# Building a Binder for the V27 Strand of a Phage Resolvase

The target is a RuvC-like resolvase from Caudoviricetes, the tailed phages. Enzymes of this family cut branched DNA. The sequence below may be only one domain of the protein.

Target sequence: MRVLALDPGKMTGWAYFIDGILISCGVIIDGRNGFIEWAKAQMPEHDVLVVESFIVEPSFVGTADASEVIGAAFALSDAPTKREQLRSAKATLVRGDQTKRFNWLRSKGFEGMTHELDAITHALLYYRAVGHKPTYLRYWA

The binder is a 65-residue miniprotein: a short strand followed by two helices.

Starting binder sequence: QRPRSLYFYSSDSDDAELEQQIDALLARNGMTEDDLGNTDGLEPDEREMLEYIVRRLRRRRRARQ

The two are predicted to dock like this:
């Protein structure tokens, strides 16, 4: 089960897993336009697309880069399974705040800047949510 | 309209690709390698990416020594 997970925004983090093993990860700048160029040139084949959701609240002030990237990702991905996961779901990876989550990820051998680690989080959460036993045993034993 | 050559980091990038990304990111901001000591002219996200790529390249070079 090949999973591509995204942390969309002005800088989009991405993480590519095969059967719960991180194959590659990275970061894309220039929002939607950068994502589209990356997707045409380098997006790996995947069975599952997982994207962090972006919810626009009435008080929101700022750019809609995340929404634009999410839309482009759904349009450009050929994955038969596409999921949005809440930003708040990241707090369920391990007990604690973001610092503890990032330290936990590093203790498991994951390295990256913030956007990559957030994408990795969503991939791991997806594998856990669907009951992928090898991934659970590898990281949460 | 932005050029088709885009700036992105991948964990699979080799050292030559990382060096090219550093140079391209600096050049799009009117900067050169001499400006690595003072990146205040970069947007915060671009600065973070540049600093990460530079740190990653230096770590790889030390590991080969």

Structures and outcomes alike are computed here, not measured, so whether any of these designs really binds is unknown.

The site centers on a target strand running from I23 to I28. In the starting model, binder residues Y9 and S11 paired with it through backbone hydrogen bonds to V27 and C25. Beside the strand lay a target helix carrying G34, E37, W38 and Q42, which met binder residues L6 and F8. On the other side, the binder's second helix ran past target residues M11, I29 and M113. Acidic D30 and E111 faced binder arginines. The site therefore mixed greasy patches, open backbone and negative charge.

## Helix 2 beside M11

The first variant carried D45I. D45 sat on the binder's second helix, where its side chain lay against target M11. With D45I, the binder was predicted to bind the target less tightly than the starting design, which stayed the current lead. The model gave no trustworthy placement for I45. An oily side chain should suit a methionine at least as well as an acid does, so the contacts leave this result unexplained.

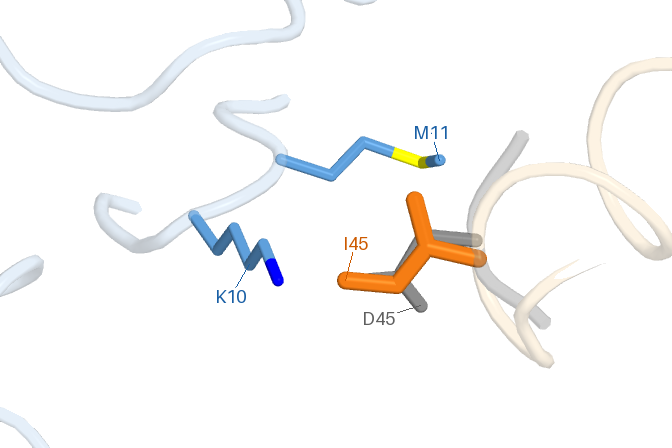
Close-up of D45I with target residues K10 and M11; the old side chain is gray, the new one orange and the target's residues blue. The close-ups each come from a single predicted structure, whose polar contacts are dashed; a bond that most other predictions lack is treated as absent in the text.

## The binding strand, from W38 to C25

F8 on the binder's strand filled a greasy patch formed by target residues I28, W38 and Q42. The next mutation was F8M. This variant showed essentially unchanged predicted binding, and the lead was kept. M8 still rested on W38 and now reached E37, but it gave up I28 and Q42. On helix 2, E48 gained hydrogen bonds to target T114, and M49 touched M113. Methionine is also large and oily, which probably let it stand in for the ring.

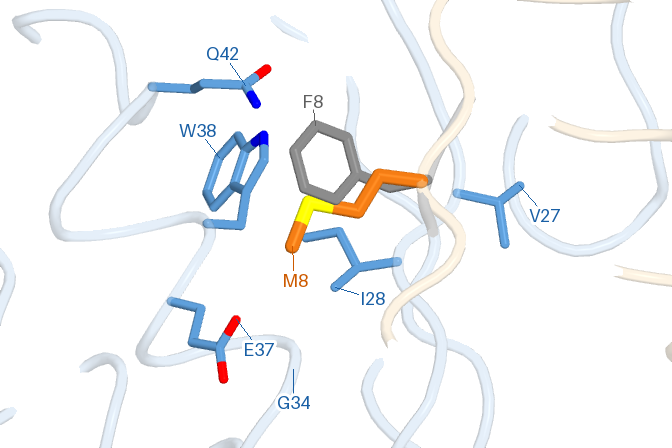
Close-up of F8M with target residues V27, I28, G34, E37, W38 and Q42.

Three neighboring mutations came next, Y9F, S11A and D12N. Y9 paired with V27 through its backbone and laid its side chain on E116. S11 paired with C25 through its backbone, and its hydroxyl made another hydrogen bond to C25's backbone. D12 only grazed I23 and S24. The predicted affinity of this triple variant, set against the current lead, came out behind, and none of the three was kept. No reliable contacts could be read for the new residues. Alanine cannot make the serine's side-chain hydrogen bond, which may have contributed, but the three effects cannot be separated.

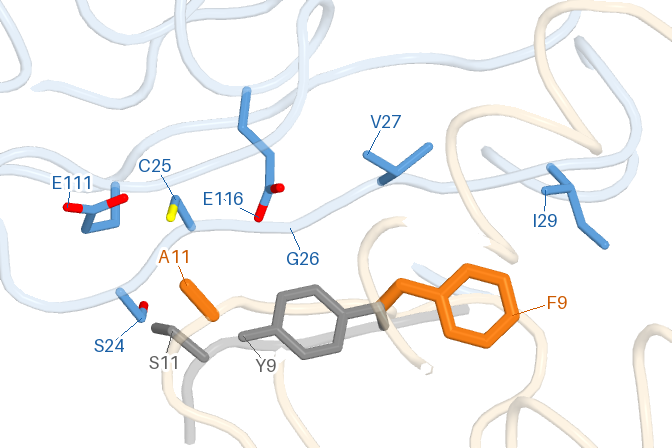
Close-up of Y9F and S11A with target residues S24, C25, G26, V27, I29, E111 and E116.

F8M then returned alongside E48G. F8 touched I28, W38 and Q42 as before, while E48, on helix 2, lay against target M113. With F8M and E48G together, the binder was expected to bind less tightly, so the lead did not change. Neither new residue had a dependable position. Since F8M alone had come out even, suspicion falls on E48G or on the pairing: glycine has no side chain to cover M113.

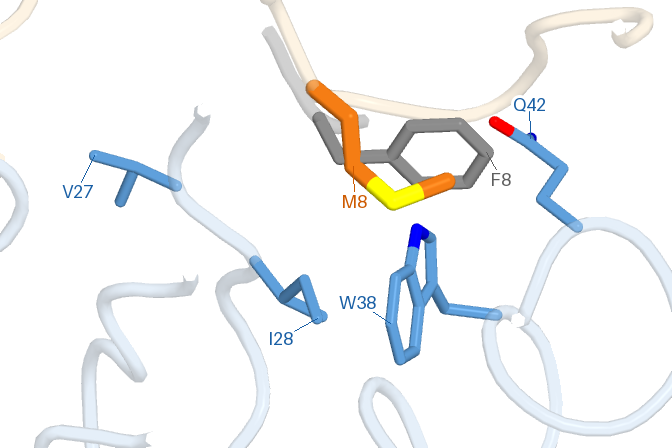
Close-up of F8M with target residues V27, I28, W38 and Q42.

## The loop leading into the strand

S5G changed a loop residue just ahead of the strand, one with no lasting contact to the target. The S5G variant showed unchanged binding by prediction, and it was not carried forward. G5 had no steady contact either, so there was little at the interface for the mutation to disturb.

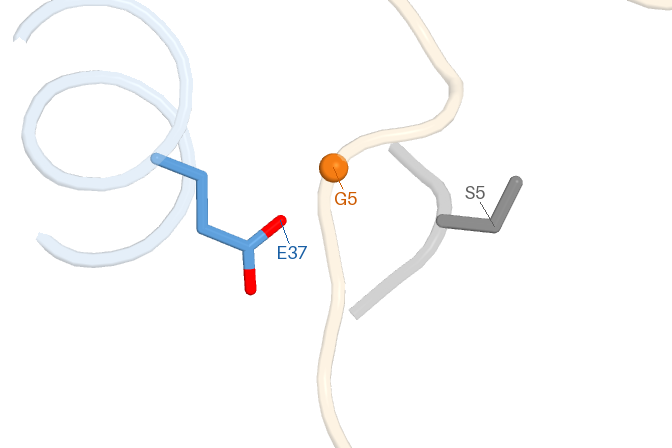
Close-up of S5G with target residue E37.

L6F and Y9V were tested together. L6, in the same loop, covered target G34 and E37. Y9 contributed its backbone pairing to V27 and its ring against E116. The computed affinity of this double variant, set against the current lead, came out even, and the lead stayed in place. F6 lost the loop's contact, and V9 lost the touch on E116 but kept the backbone bond to V27. That surviving bond, which does not depend on the side chain, may have helped hold the strand in place.

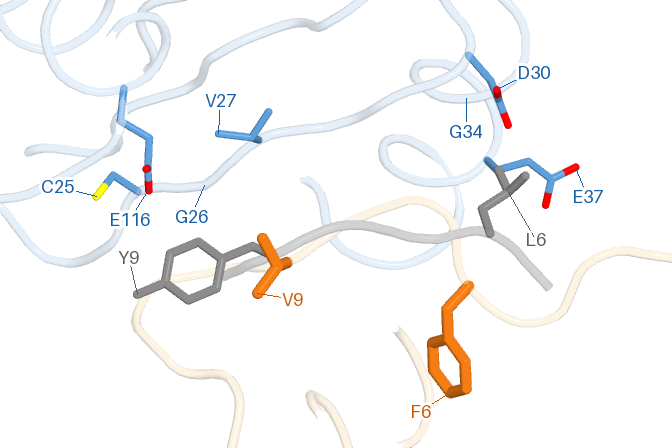
Close-up of Y9V and L6F with target residues C25, G26, V27, D30, G34, E37 and E116.

## Helix 2 over V27 and I29

The next variant combined S5G, D12N and M49F. S5 had no steady partner, and D12 only brushed I23 and S24. M49, on helix 2, sat over target M11, V27 and I29. With these three mutations, the binder appeared in the predictions to bind more tightly, and all three were carried into the new lead. F49 covered V27 and I29 but let go of M11, which E48 now touched. Y9 reached G26 and S10 reached W14, while L6 left G34 and D45 left M11. A broad aromatic ring suits the oily V27 and I29, a plausible contribution. S5G alone had been neutral, but D12N and M49F were not separated.

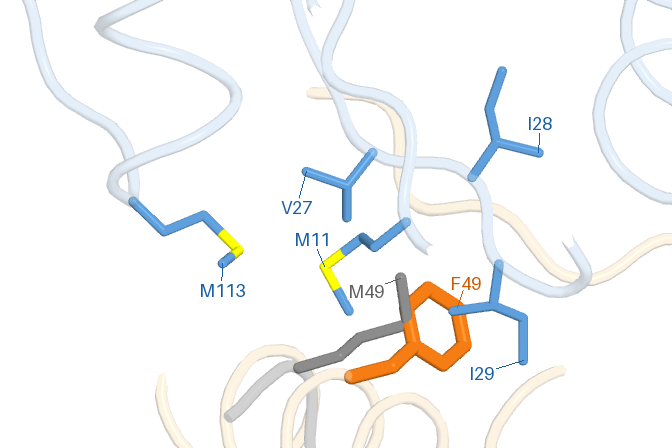
Close-up of M49F with target residues M11, V27, I28, I29 and M113.

Against this lead came F8Y, E48F and F49M, the last restoring the original methionine. F8 held its patch of I28, W38 and Q42. E48 touched M11 and M113, and F49 covered V27 and I29. This variant showed far weaker predicted binding, and the lead was retained. No convincing arrangement emerged for any of the three. F8Y puts a polar hydroxyl on a ring that sat among largely oily neighbors, and E48F discards a charge, but the share of each mutation is unknown.

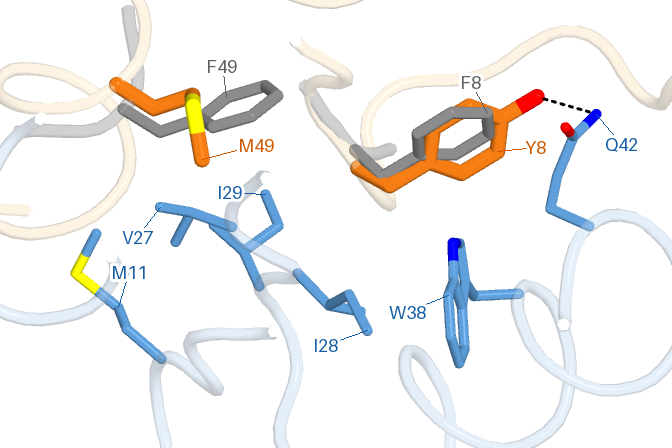
Close-up of F8Y and F49M with target residues M11, V27, I28, I29, W38 and Q42.

## The arginine-rich start of the chain

R4S altered a loop residue near the binder's start that had no steady contact with the target. The predicted affinity of the R4S variant, set against the current lead, came out behind, and R4 was retained. The position of S4 could not be trusted. The mutation removes a positive charge, but with no contact lost, the model offers no clear explanation.

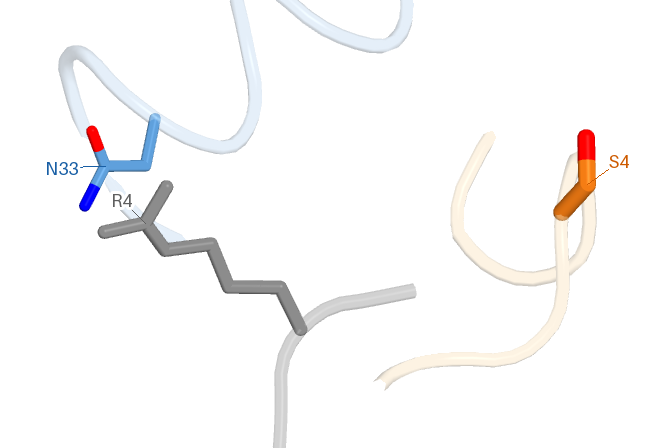
Close-up of R4S, with the variant laid onto the earlier design's pose, and target residue N33.

## The W38 patch and the acidic rim

F8I was paired with R28L. F8 covered I28, W38 and Q42, while R28, on the binder's first helix, formed a salt bridge with target D30. With both mutations, the binder was predicted to bind much less tightly, and the lead stood. Neither replacement was placed with confidence. Leucine carries no charge to pair with D30, a likely cost, though F8I may have added its own.

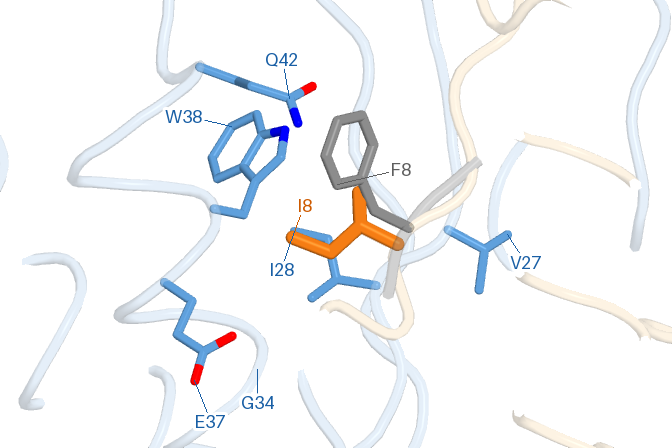
Close-up of F8I with target residues V27, I28, G34, E37, W38 and Q42.

F8K, S10N and R59K followed as a set. F8 still occupied the W38 patch, S10 lay against target W14, and R59, on helix 2, formed a salt bridge with target E111. This set showed reduced predicted binding, and none of it was adopted. K8 touched only W38, N10 stayed on W14, and K59 lost its hold on E111 despite keeping a positive charge. Y9 also moved off G26. A charged lysine is a poor match for the oily part of the patch, which may explain some of the loss.

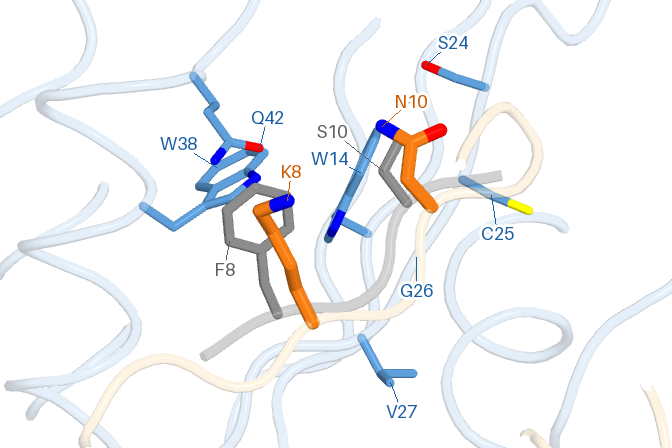
Close-up of F8K and S10N with target residues W14, S24, C25, G26, V27, W38 and Q42.

## Helix 2 from K10 to E116

D45Q, F49I and Y52L changed three helix 2 positions at once. In the current lead, D45 lay on target K10 but had the like charge of D30 nearby. F49 covered V27 and I29. Y52 touched M113 and E116 and formed a hydrogen bond with E116. The modelled affinity of this variant, set against the current lead, came out far behind, so the lead was unchanged. None of the new side chains had a dependable pose. Leucine cannot form the hydrogen bond to E116, one probable cost among three untangled changes.

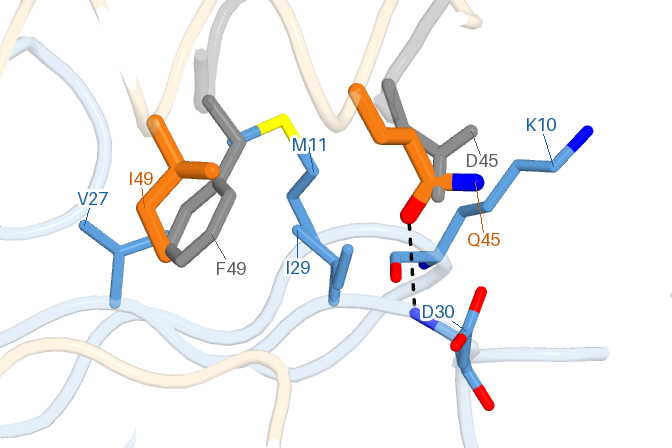
Close-up of D45Q and F49I with target residues K10, M11, V27, I29 and D30.

F8V and D45L were then combined. F8 filled the I28, W38 and Q42 patch, and D45 sat on K10 with D30 close by. With this pair, the binder was predicted to bind far less tightly, and neither mutation was kept. Again, no contacts could be read with confidence. Valine is much smaller than phenylalanine and would cover less of the patch, though D45L's part remains unknown.

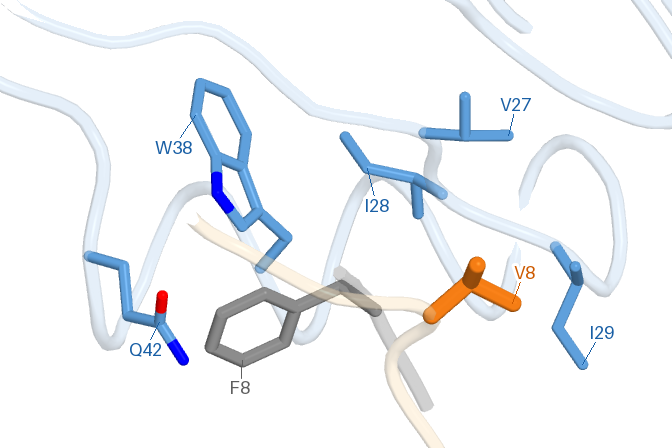
Close-up of F8V with target residues V27, I28, I29, W38 and Q42.

D45I came back by itself, now in a binder that carried G5, N12 and F49. D45 still touched K10 near the like-charged D30. The D45I variant showed greatly improved predicted binding and became the new lead. I45 lay across K10, M11 and I29, while L6 gained W38 and N12 gained S24. Losing a negative charge near D30 and adding oily contact probably helped. The same mutation had lost ground in the starting design, so its value seems to depend on its surroundings, in a way the contacts do not settle.

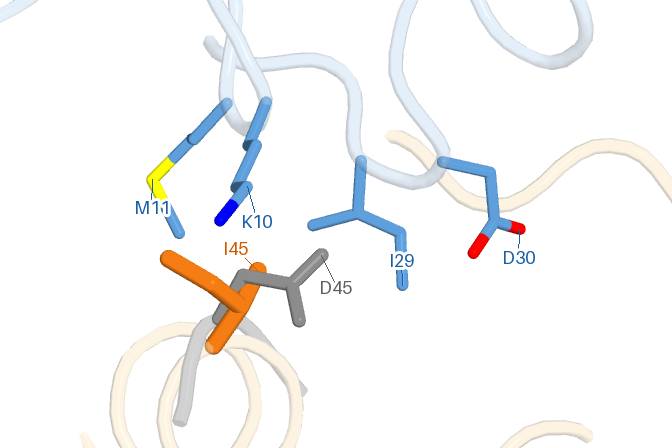
Close-up of D45I with target residues K10, M11, I29 and D30.

## The strand's edges and the far loops

F8Q, Y9N and R56N arrived together. F8 covered I28, W38 and Q42. Y9 touched G26 and E116 and held its backbone bond to V27. R56, on helix 2, formed a salt bridge with target E111. The predicted affinity of this variant, set against the current lead, came out far behind, and the lead was kept. The replacements had no reliable positions. Two of them trade aromatic rings for small polar groups and the third removes a charge that faced E111. Any of these could have hurt.

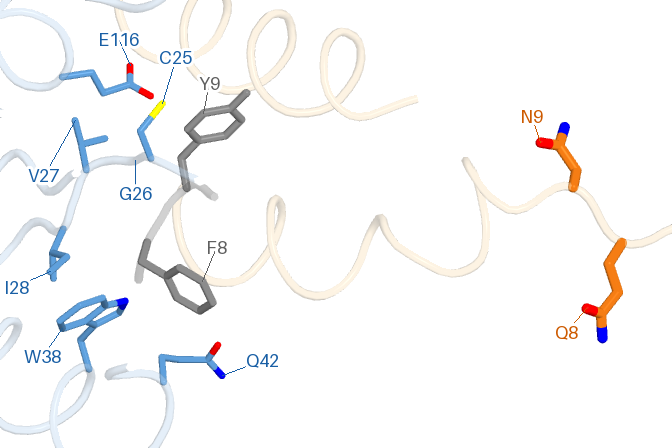
Close-up of Y9N and F8Q, with the variant laid onto the earlier design's pose, and target residues C25, G26, V27, I28, W38, Q42 and E116.

S13M and D23R changed a loop and the first helix, at two positions with no steady contact to the target. With both, the binder was predicted to bind more tightly, and the two mutations joined the lead. Neither M13 nor R23 gained a lasting contact, and N12 even lost S24. The interface does not explain the gain, nor does it show which mutation mattered.

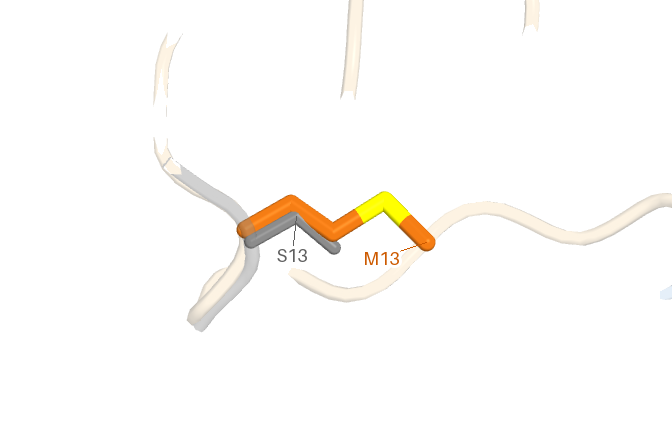
Close-up of S13M, with no target residue close enough to be drawn.

L6E and S11N were tried next. L6 now lay on target E37 and W38, and S11 held C25 through both its backbone and its side chain. This variant showed reduced predicted binding, so L6 and S11 stayed. N11 kept both kinds of hydrogen bond to C25 and added S24, and Y9 touched V27, but E6 lost its contacts. Placing an acid near acidic E37 is a likely problem, although the two mutations were not tested apart.

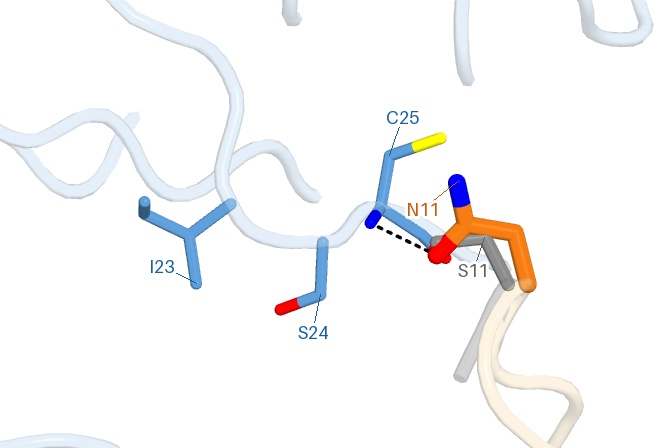
Close-up of S11N with target residues I23, S24 and C25.

The overall best design was therefore the lead carrying S5G, D12N, S13M, D23R, D45I and M49F, predicted to bind far more tightly than the starting binder.

Best binder sequence: QRPRGLYFYSSNMDDAELEQQIRALLARNGMTEDDLGNTDGLEPIEREFLEYIVRRLRRRRRARQ

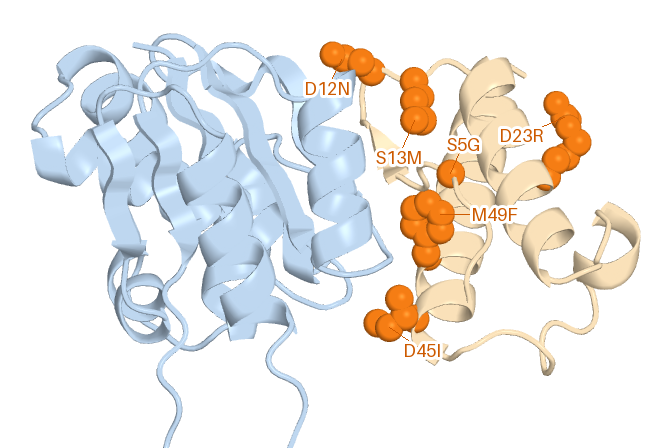
The whole final complex, with the target pale blue, the binder pale orange and the side chains that differ from the start shown as orange spheres.

## What this target wants from a binder

The predictions favor a strand that pairs with V27 and C25 through its backbone. At position 11, a small polar side chain that can also bond to C25's backbone looks useful. Asparagine kept that bond, but its own effect was never isolated.

Position 8 wants a large oily side chain for I28, W38 and Q42. Phenylalanine served throughout, and methionine alone was predicted to match it. Tyrosine, lysine, glutamine, valine and isoleucine all appeared in weaker variants, but always with other mutations. At position 6, leucine suits the edge of W38, and an acid near E37 is best avoided.

On helix 2, the best design paired isoleucine at 45 with phenylalanine at 49, covering K10, M11, V27 and I29. That isoleucine was favored only after the earlier changes, so it should be judged in context. Y52 is worth keeping for M113 and E116, as is E48 for M11 and M113, where glycine looked costly.

Arginines at 28, 56 and 59 answer acidic D30 and E111. Replacing any of them coincided with weaker predicted binding, though never in isolation. Finally, R4, S13 and D23 are reminders that positions without steady contacts can still shift the prediction, for reasons the interface does not reveal.